The starting design is a nanobody that sits against a helical stretch of its target and reaches a neighbouring loop with CDR3. The target is a bacterial protein containing a methylated-DNA-[protein]-cysteine S-methyltransferase DNA binding domain.

Target sequence: MNPQHAAFIAIVRTIPPGWVMSYGQVARAAGLPRHARRVGVALKQLPEGEEAPWWRVVSGEGRISARGLDGSDDLQRVLLQHEGVQFSAEGRIDLRRFAWG

Starting nanobody: QVQLVESGGGVVQPGRSLRLSCAASGFTSSDNIMGWYRQAPGKQRELVASIDTATGTINYADSVKGRFTISRDNSKNTMYLQMNSLKPEDTAVYYCARSEYNIFGASSSRLYWGQGTQVTVSS

Co-folded model of the target and the binder:
Amino acid sequence: MNPQHAAFIAIVRTIPPGWVMSYGQVARAAGLPRHARRVGVALKQLPEGEEAPWWRVVSGEGRISARGLDGSDDLQRVLLQHEGVQFSAEGRIDLRRFAWG
Amino acid sequence: QVQLVESGGGVVQPGRSLRLSCAASGFTSSDNIMGWYRQAPGKQRELVASIDTATGTINYADSVKGRFTISRDNSKNTMYLQMNSLKPEDTAVYYCARSEYNIFGASSSRLYWGQGTQVTVSS
Repeated sequence: MNPQHAAFIAIVRTIPPGWVMSYGQVARAAGLPRHARRVGVALKQLPEGEEAPWWRVVSGEGRISARGLDGSDDLQRVLLQHEGVQFSAEGRIDLRRFAWG
Repeated sequence: QVQLVESGGGVVQPGRSLRLSCAASGFTSSDNIMGWYRQAPGKQRELVASIDTATGTINYADSVKGRFTISRDNSKNTMYLQMNSLKPEDTAVYYCARSEYNIFGASSSRLYWGQGTQVTVSS
């Protein structure tokens, strides 16, 4: 795992159930504030045998990525809802309430 | 192939009870989150109750706490939702969902839905 990805994954591993971080928040915490987009790449490319709660990372607006076009198959939403994270009618997570760190 | 089959929906009067069942078959992973979601006309699909089969952790929507109980029969790979003290507001199509997640990455994780069962609470 390259050192930049390892730094992002280390931050993500600190997020407890029921809490989230934004991609930008993870990047800043890792000392790489201009590299928020690379956090998503690191989570998608997590090596076999490595574990991280990838579903706990969301956009700076508290939105999750659609995994398909219809949103009904949104695995990330289901995992977060199971942990007690709440979404507004517009599909946003209130980061003032649920952001970790 | 993988399949989720809901049963137990129907039409009942307010204050009555229903029990929904979700039978899962064809799945190869033992670690998953199973849950019940509902969608009323003109509204978004919302979580009702969910259970992590590995840890036993359960979550309920605030609107159903104390009235609904999720449970599982591991020997039958079947999840249940006991719905007591039903209200007209509980009227919706209820969906069983199963999350087979792999913490190695999002691309190896899958979400499955049943076809839904109608619950109607009216006088």

Every structure and binding verdict here comes from prediction, not measurement. Numbering runs sequentially along each chain and follows no antibody scheme.

Binder Ile33, Ser50, Asp52 and Asn59 surround target His82. In the framework, Tyr37 meets target Val78, Leu47 meets target Gln81, and Gln44 hydrogen-bonds to the backbone of target Ala89. CDR3 covers the target's hydrophobic Leu75, Val78 and Leu79, its Trp54 and Trp55, and its loop from Gly49 to Glu51. Each variant is built on and compared with the best design so far, the incumbent.

Q: In CDR3, Gly105 grazes target Trp54, and Ser109 grazes target Trp54 and Leu75. Does G105W+S109Y improve predicted binding?

A: No, it is a regression. The variant cannot be placed reliably on the target. Two large aromatic rings may crowd the loop, but neither edit can be blamed alone.

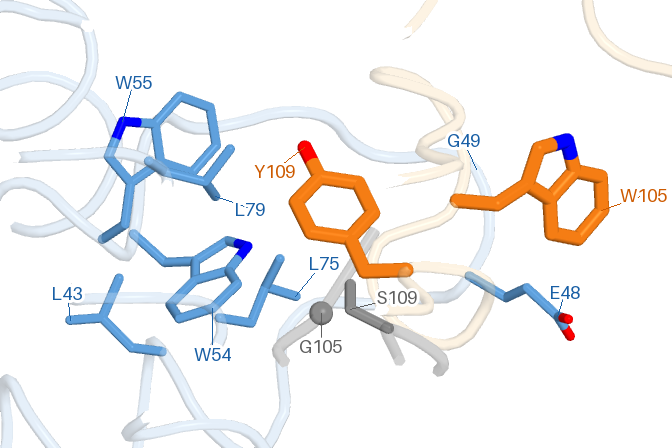
G105W+S109Y near target Trp54, Trp55 and Leu75, with old side chains gray, new ones orange and target residues blue. The close-ups each come from a single predicted structure, whose polar contacts are dashed; the text counts only contacts that most of the models share.

Q: Leu111 in CDR3 rests against target Asp74, Leu75 and Val78. How does L111S stack up against the incumbent?

A: Behind it in predicted binding. Ser111 only brushes target Asp74 and Leu75. Binder Ile33 and Ser109 gain packing with target Leu79 and Leu75 respectively, but that apparently cannot replace leucine's hydrophobic cover of the helix.

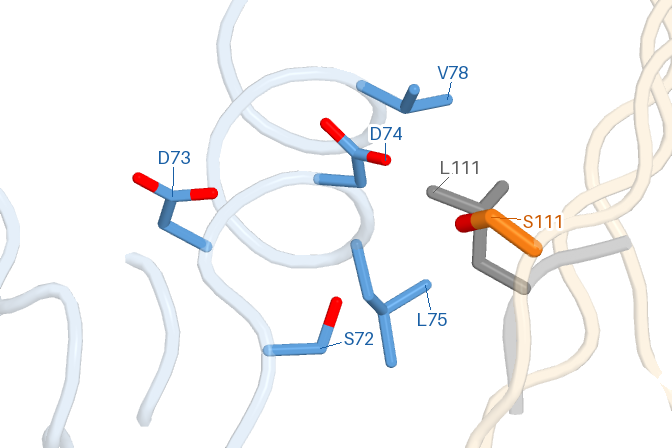
L111S beside target Asp74, Leu75 and Val78.

Q: Thr57 in CDR2 skims target His82, while Ile103 in CDR3 lies against target Glu51 and Trp55. Does predicted binding drop with T57E+I103T?

A: No, it holds steady. Glu57 stays peripheral. Thr103 keeps both contacts and adds a backbone-to-backbone hydrogen bond with target Ala52. Threonine branches like isoleucine, which may let it fit the same space.

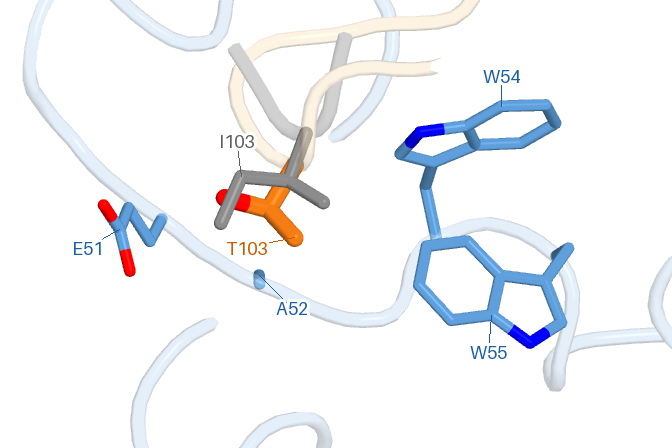
I103T among target Glu51, Ala52, Trp54 and Trp55.

Q: Ser50 in CDR2 nestles against target His82 and hydrogen-bonds to it, while Arg110 in CDR3 just reaches target Leu75. Does S50F+R110E compromise binding?

A: Yes, predicted binding is severely compromised, and no dependable arrangement of the complex emerges. Phenylalanine removes a bonding hydroxyl and adds bulk at a close contact, a plausible cause, although the charge reversal at binder position 110 may also matter.

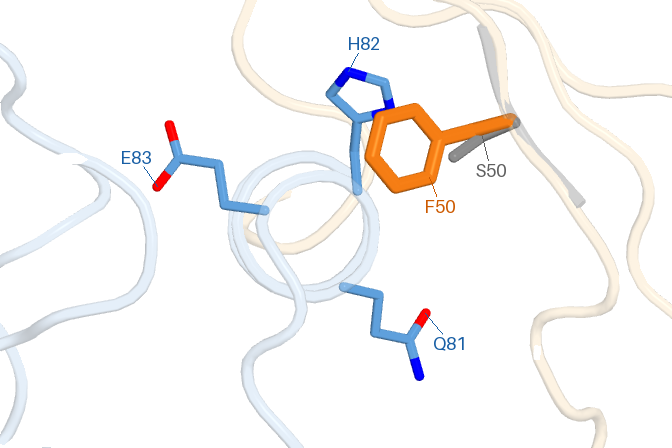
S50F, laid onto the earlier design's pose, near target Gln81, His82 and Glu83.

Q: In CDR3, Ala106 leans on target Trp54, and Ser109 lightly contacts target Trp54 and Leu75. Would A106S+S109A count as affinity-maturing?

A: No, predicted affinity stays flat. Ser106 keeps the tryptophan contact, and Ala109 settles against target Leu75. These exchanges between small side chains seem to alter little overall.

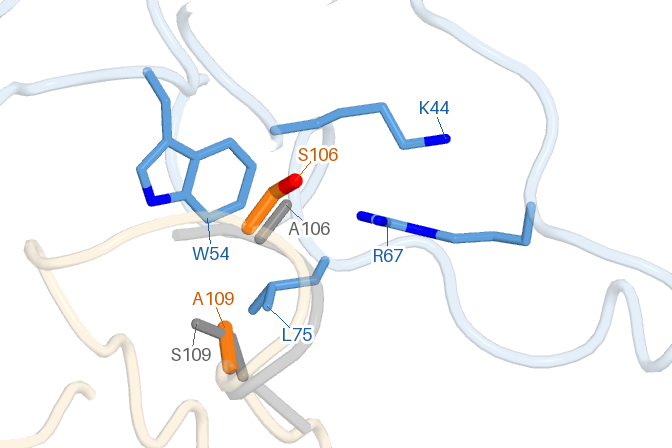
A106S+S109A near target Trp54 and Leu75.

Q: Binder Leu111 still covers target Asp74, Leu75 and Val78. Is L111W an improvement or a regression?

A: A large predicted regression. The variant has no trustworthy placement from which to read contacts. Since serine also loses here, the site probably needs a hydrophobic side chain of moderate size, and an indole ring may not fit.

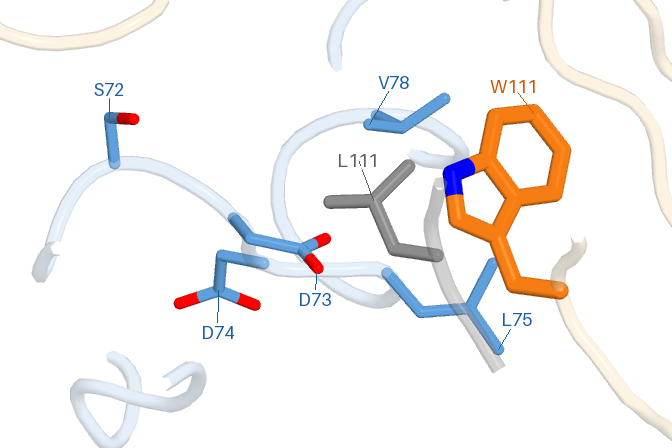
L111W beside target Asp74, Leu75 and Val78.

Q: Binder Ala106 sits against target Trp54. Does A106V represent an improvement?

A: No, predicted binding is neither better nor worse. Val106 leaves the tryptophan and only grazes target Asp70, while binder Ile103 loses its packing with target Trp55. The contacts do not explain why these losses cost so little.

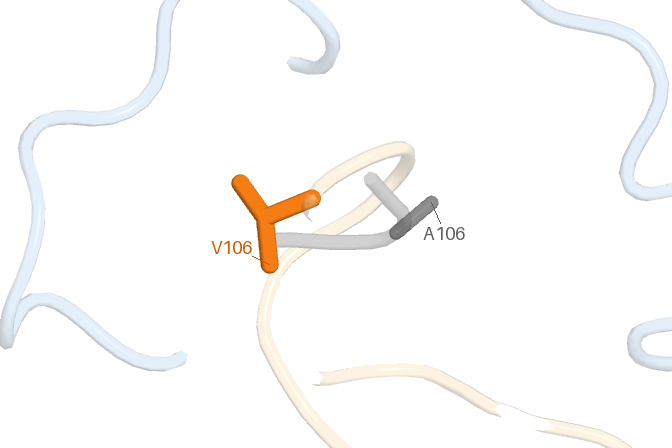
A106V with the old binder laid onto the new pose, and no target residue close enough to draw.

Q: In CDR3, Ser99 skims target Leu75, Val78 and Leu79, and Ser109 skims target Trp54 and Leu75. How does S99V+S109A compare with the incumbent?

A: Ahead of it in predicted binding, so both edits are carried forward. Val99 and Ala109 both press against target Leu75, and the pose shifts. The backbone of binder Gly105 now hydrogen-bonds to target Glu51, and binder Ala106 meets target Trp55. Binder Tyr101 loses its packing with target Leu79, as does binder Ile103 with target Glu51 and Trp55.

Replacing hydroxyls with nonpolar groups probably suits this leucine-rich surface. S109A brings no gain alongside A106S, but Val99 is never tested alone, so the credit belongs to the pair.

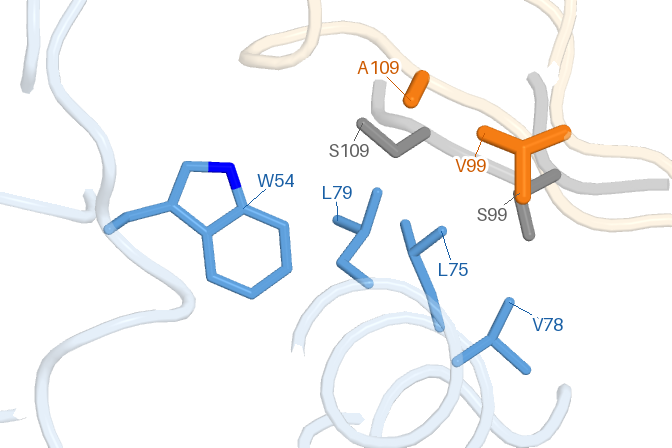
S99V+S109A near target Trp54, Leu75, Val78 and Leu79.

Q: In CDR3, Phe104 now rests on target Gly49, and Ser107 hydrogen-bonds to the backbone of target Ala52. Does binding fall with F104Y+S107R?

A: No, it is predicted to hold steady. Tyr104 only brushes target Glu51, Arg107 bonds to the backbone of target Lys44 and Leu46, and binder Gly105 loses its bond to target Glu51. The new hydrogen bonds may simply offset the lost contacts.

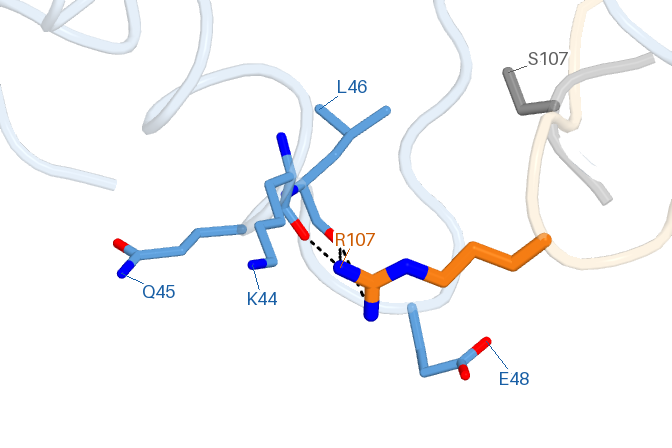
S107R near target Lys44, Gln45 and Leu46, with the old binder laid onto the new pose.

Q: Binder Gly105 hydrogen-bonds to target Glu51 through its backbone. Does G105I compromise binding?

A: It doesn't; it strengthens predicted binding and joins the incumbent. Ile105 lies against target Glu51, which also gains a hydrogen bond from binder Asn102. The backbone of binder Ile103 bonds to target Trp54, and binder Val99 reaches target Leu79. Binder Ala106 and Ala109 give up packing with target Trp55 and Leu75 respectively. Isoleucine may both cover the glutamate's nonpolar stem and restrict a flexible loop to a useful shape.

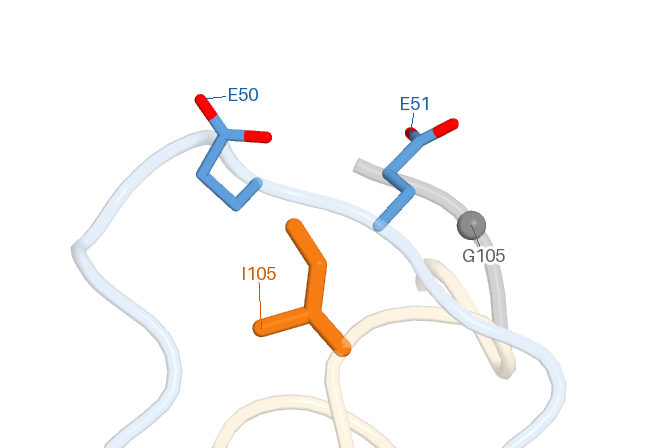
G105I beside target Glu50 and Glu51, with the old binder laid onto the new pose.

Q: Besides its backbone bond to target Trp54, binder Ile103 now fits against target Trp55 and Leu79. Would I103Y mature affinity?

A: No, it sharply erodes predicted affinity. Tyr103 makes only a glancing contact with target Glu51. The hydrogen bonds from binder Asn102 to target Glu51 and from binder Gln44 to target Ala89 disappear. The ring is probably too large for a position where compact threonine is tolerated in an earlier variant.

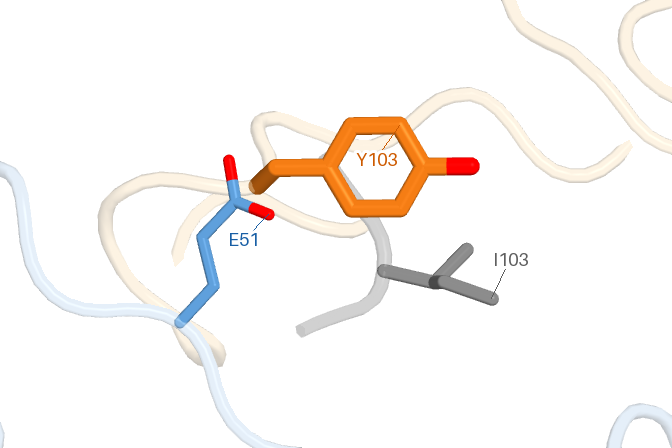
I103Y near target Glu51, with the old binder laid onto the new pose.

Q: Tyr101 in CDR3 has no consistent contact with the target in the incumbent. Is Y101G an improvement or a regression?

A: A predicted improvement, and the edit is kept. Gly101 makes no lasting contact either, so contacts do not explain the gain. Removing the ring or freeing the backbone might help the loop settle.

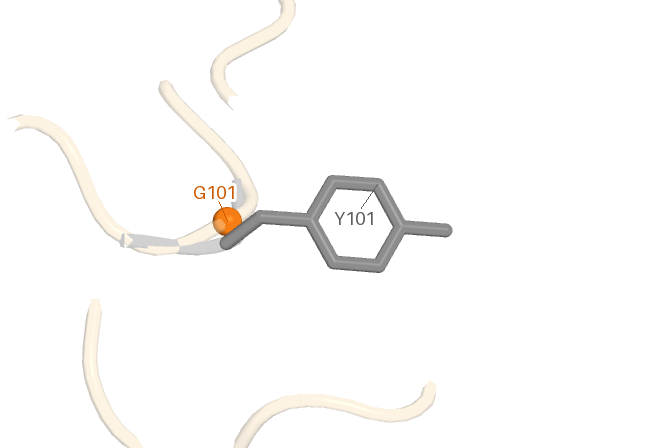
Y101G, with no target residue close enough to draw.

Q: Binder Thr57 sits just within reach of target His82. Does T57Q improve binding?

A: No, predicted binding is no better and no worse. Gln57 brushes target His82 and Glu83. As with glutamate here, the longer side chain seems too peripheral to matter.

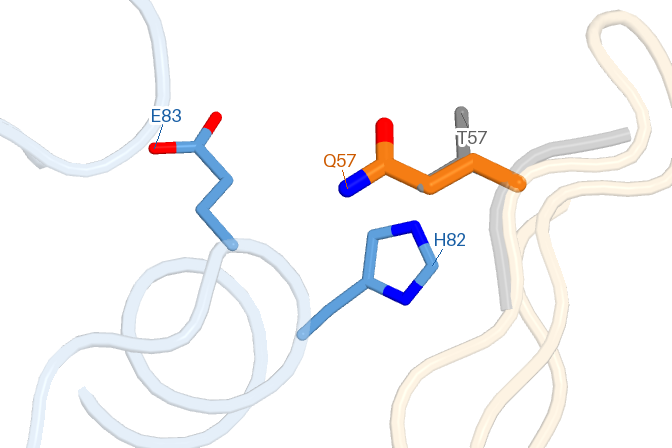
T57Q near target His82 and Glu83.

Q: Ile51 in CDR2 makes only faint contact with target His82. How does I51S stack up against the incumbent?

A: Roughly level in predicted binding. Ser51 keeps that faint contact, while a hydrogen bond between framework Asp62 and target Gln86 is lost. Neither the isoleucine nor that bond appears essential to the interface.

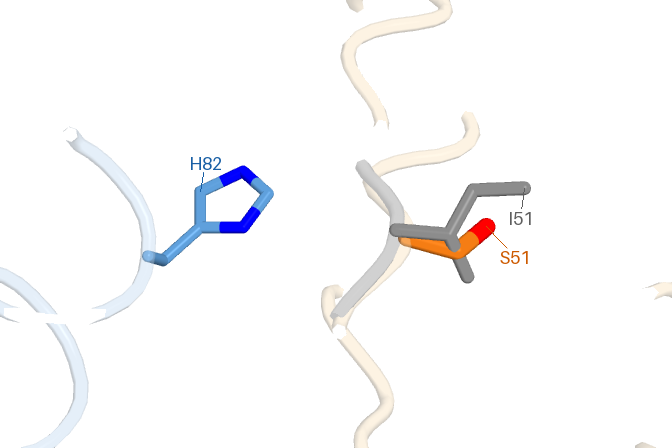
I51S near target His82.

Q: Binder Asp52 lies against target His82, and binder Val99 against target Leu75 and Leu79. Does predicted binding drop with D52P+V99P?

A: Yes, it drops. Pro52 keeps the histidine contact, but Pro99 retains only target Leu75. Binder Asn59 moves its hydrogen bond from the backbone of target Gln81 to that of His82, and binder Asp62 loses its bond to target Gln86. Either proline could distort its loop by constraining the backbone, and their effects cannot be separated.

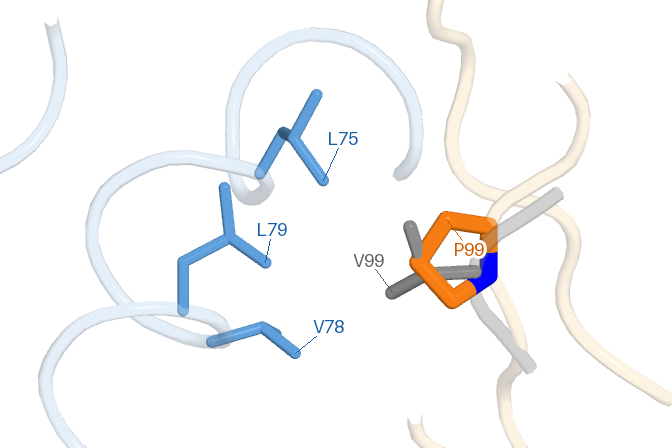
V99P beside target Leu75, Val78 and Leu79.

Q: Binder Phe104 now contacts target Glu51, Pro53 and Trp55, and its backbone hydrogen-bonds with that of target Ala52. Does F104Y compromise binding?

A: No, predicted binding is intact, though no better. Tyr104 preserves these interactions and adds packing with target Ala52, while binder Asn59 gains a bond to the backbone of target His82. The shared aromatic ring probably does the work, with the hydroxyl adding little.

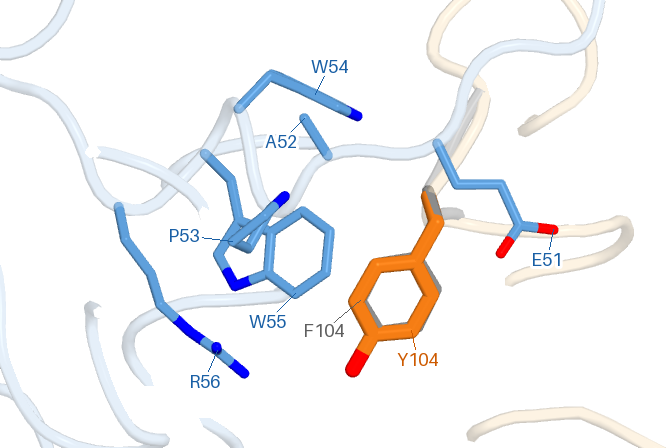
F104Y among target Glu51, Ala52, Pro53 and Trp55.

Q: Asn32 in CDR1 makes no persistent contact with the target. Would N32V be an affinity-maturing edit?

A: No, predicted affinity stays flat. Val32 does not engage the target either, which probably explains the indifference.

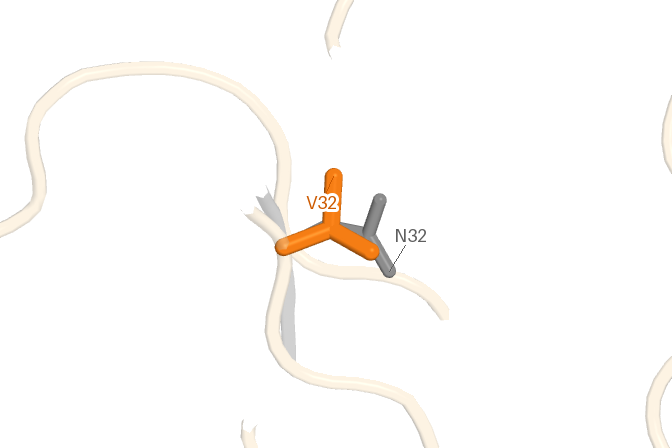
N32V, with no target residue near enough to show.

The best design overall carries S99V+Y101G+G105I+S109A. It ranks far above the start in predicted binding, and its interface is modelled with confidence.

Final nanobody: QVQLVESGGGVVQPGRSLRLSCAASGFTSSDNIMGWYRQAPGKQRELVASIDTATGTINYADSVKGRFTISRDNSKNTMYLQMNSLKPEDTAVYYCARVEGNIFIASSARLYWGQGTQVTVSS

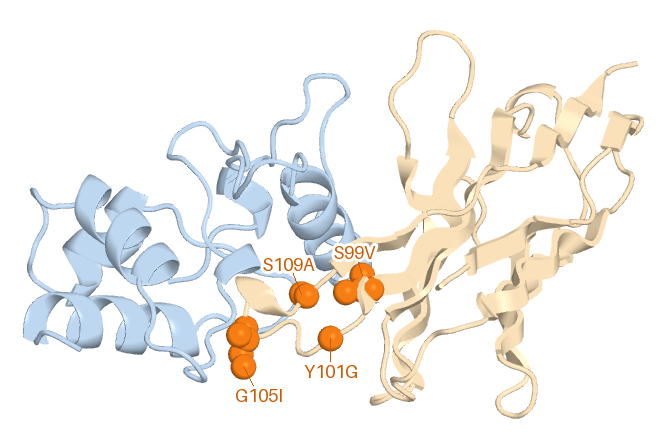
The final complex, with the target pale blue, the binder pale orange and side chains that differ from the start as orange spheres.

The predictions favor a binder that covers target Leu75, Val78 and Leu79 with modest aliphatic side chains: valine at 99, introduced together with alanine at 109, and leucine at 111. Framework Tyr37 and Trp113 complete the cover of target Val78. Around target His82, the favored design keeps small, hydrogen-bonding Ser50, flanked by binder Ile33 and Asp52, with binder Asn59 bonding to the target backbone nearby.

Along target Glu51 to Trp55, the predictions favor a CDR3 with hydrogen-bonding Asn102, a compact branched residue at 103, phenylalanine or tyrosine at 104, and isoleucine at 105. Glycine is preferred to tyrosine at 101, while binder positions 32, 51, 57 and 106 tolerate the edits tried without gaining from them.

The choices to avoid are tyrosine at binder position 103 and either serine or tryptophan at 111. The predictions also disfavor S50F+R110E, G105W+S109Y and D52P+V99P, although those warnings apply to each pair as a whole.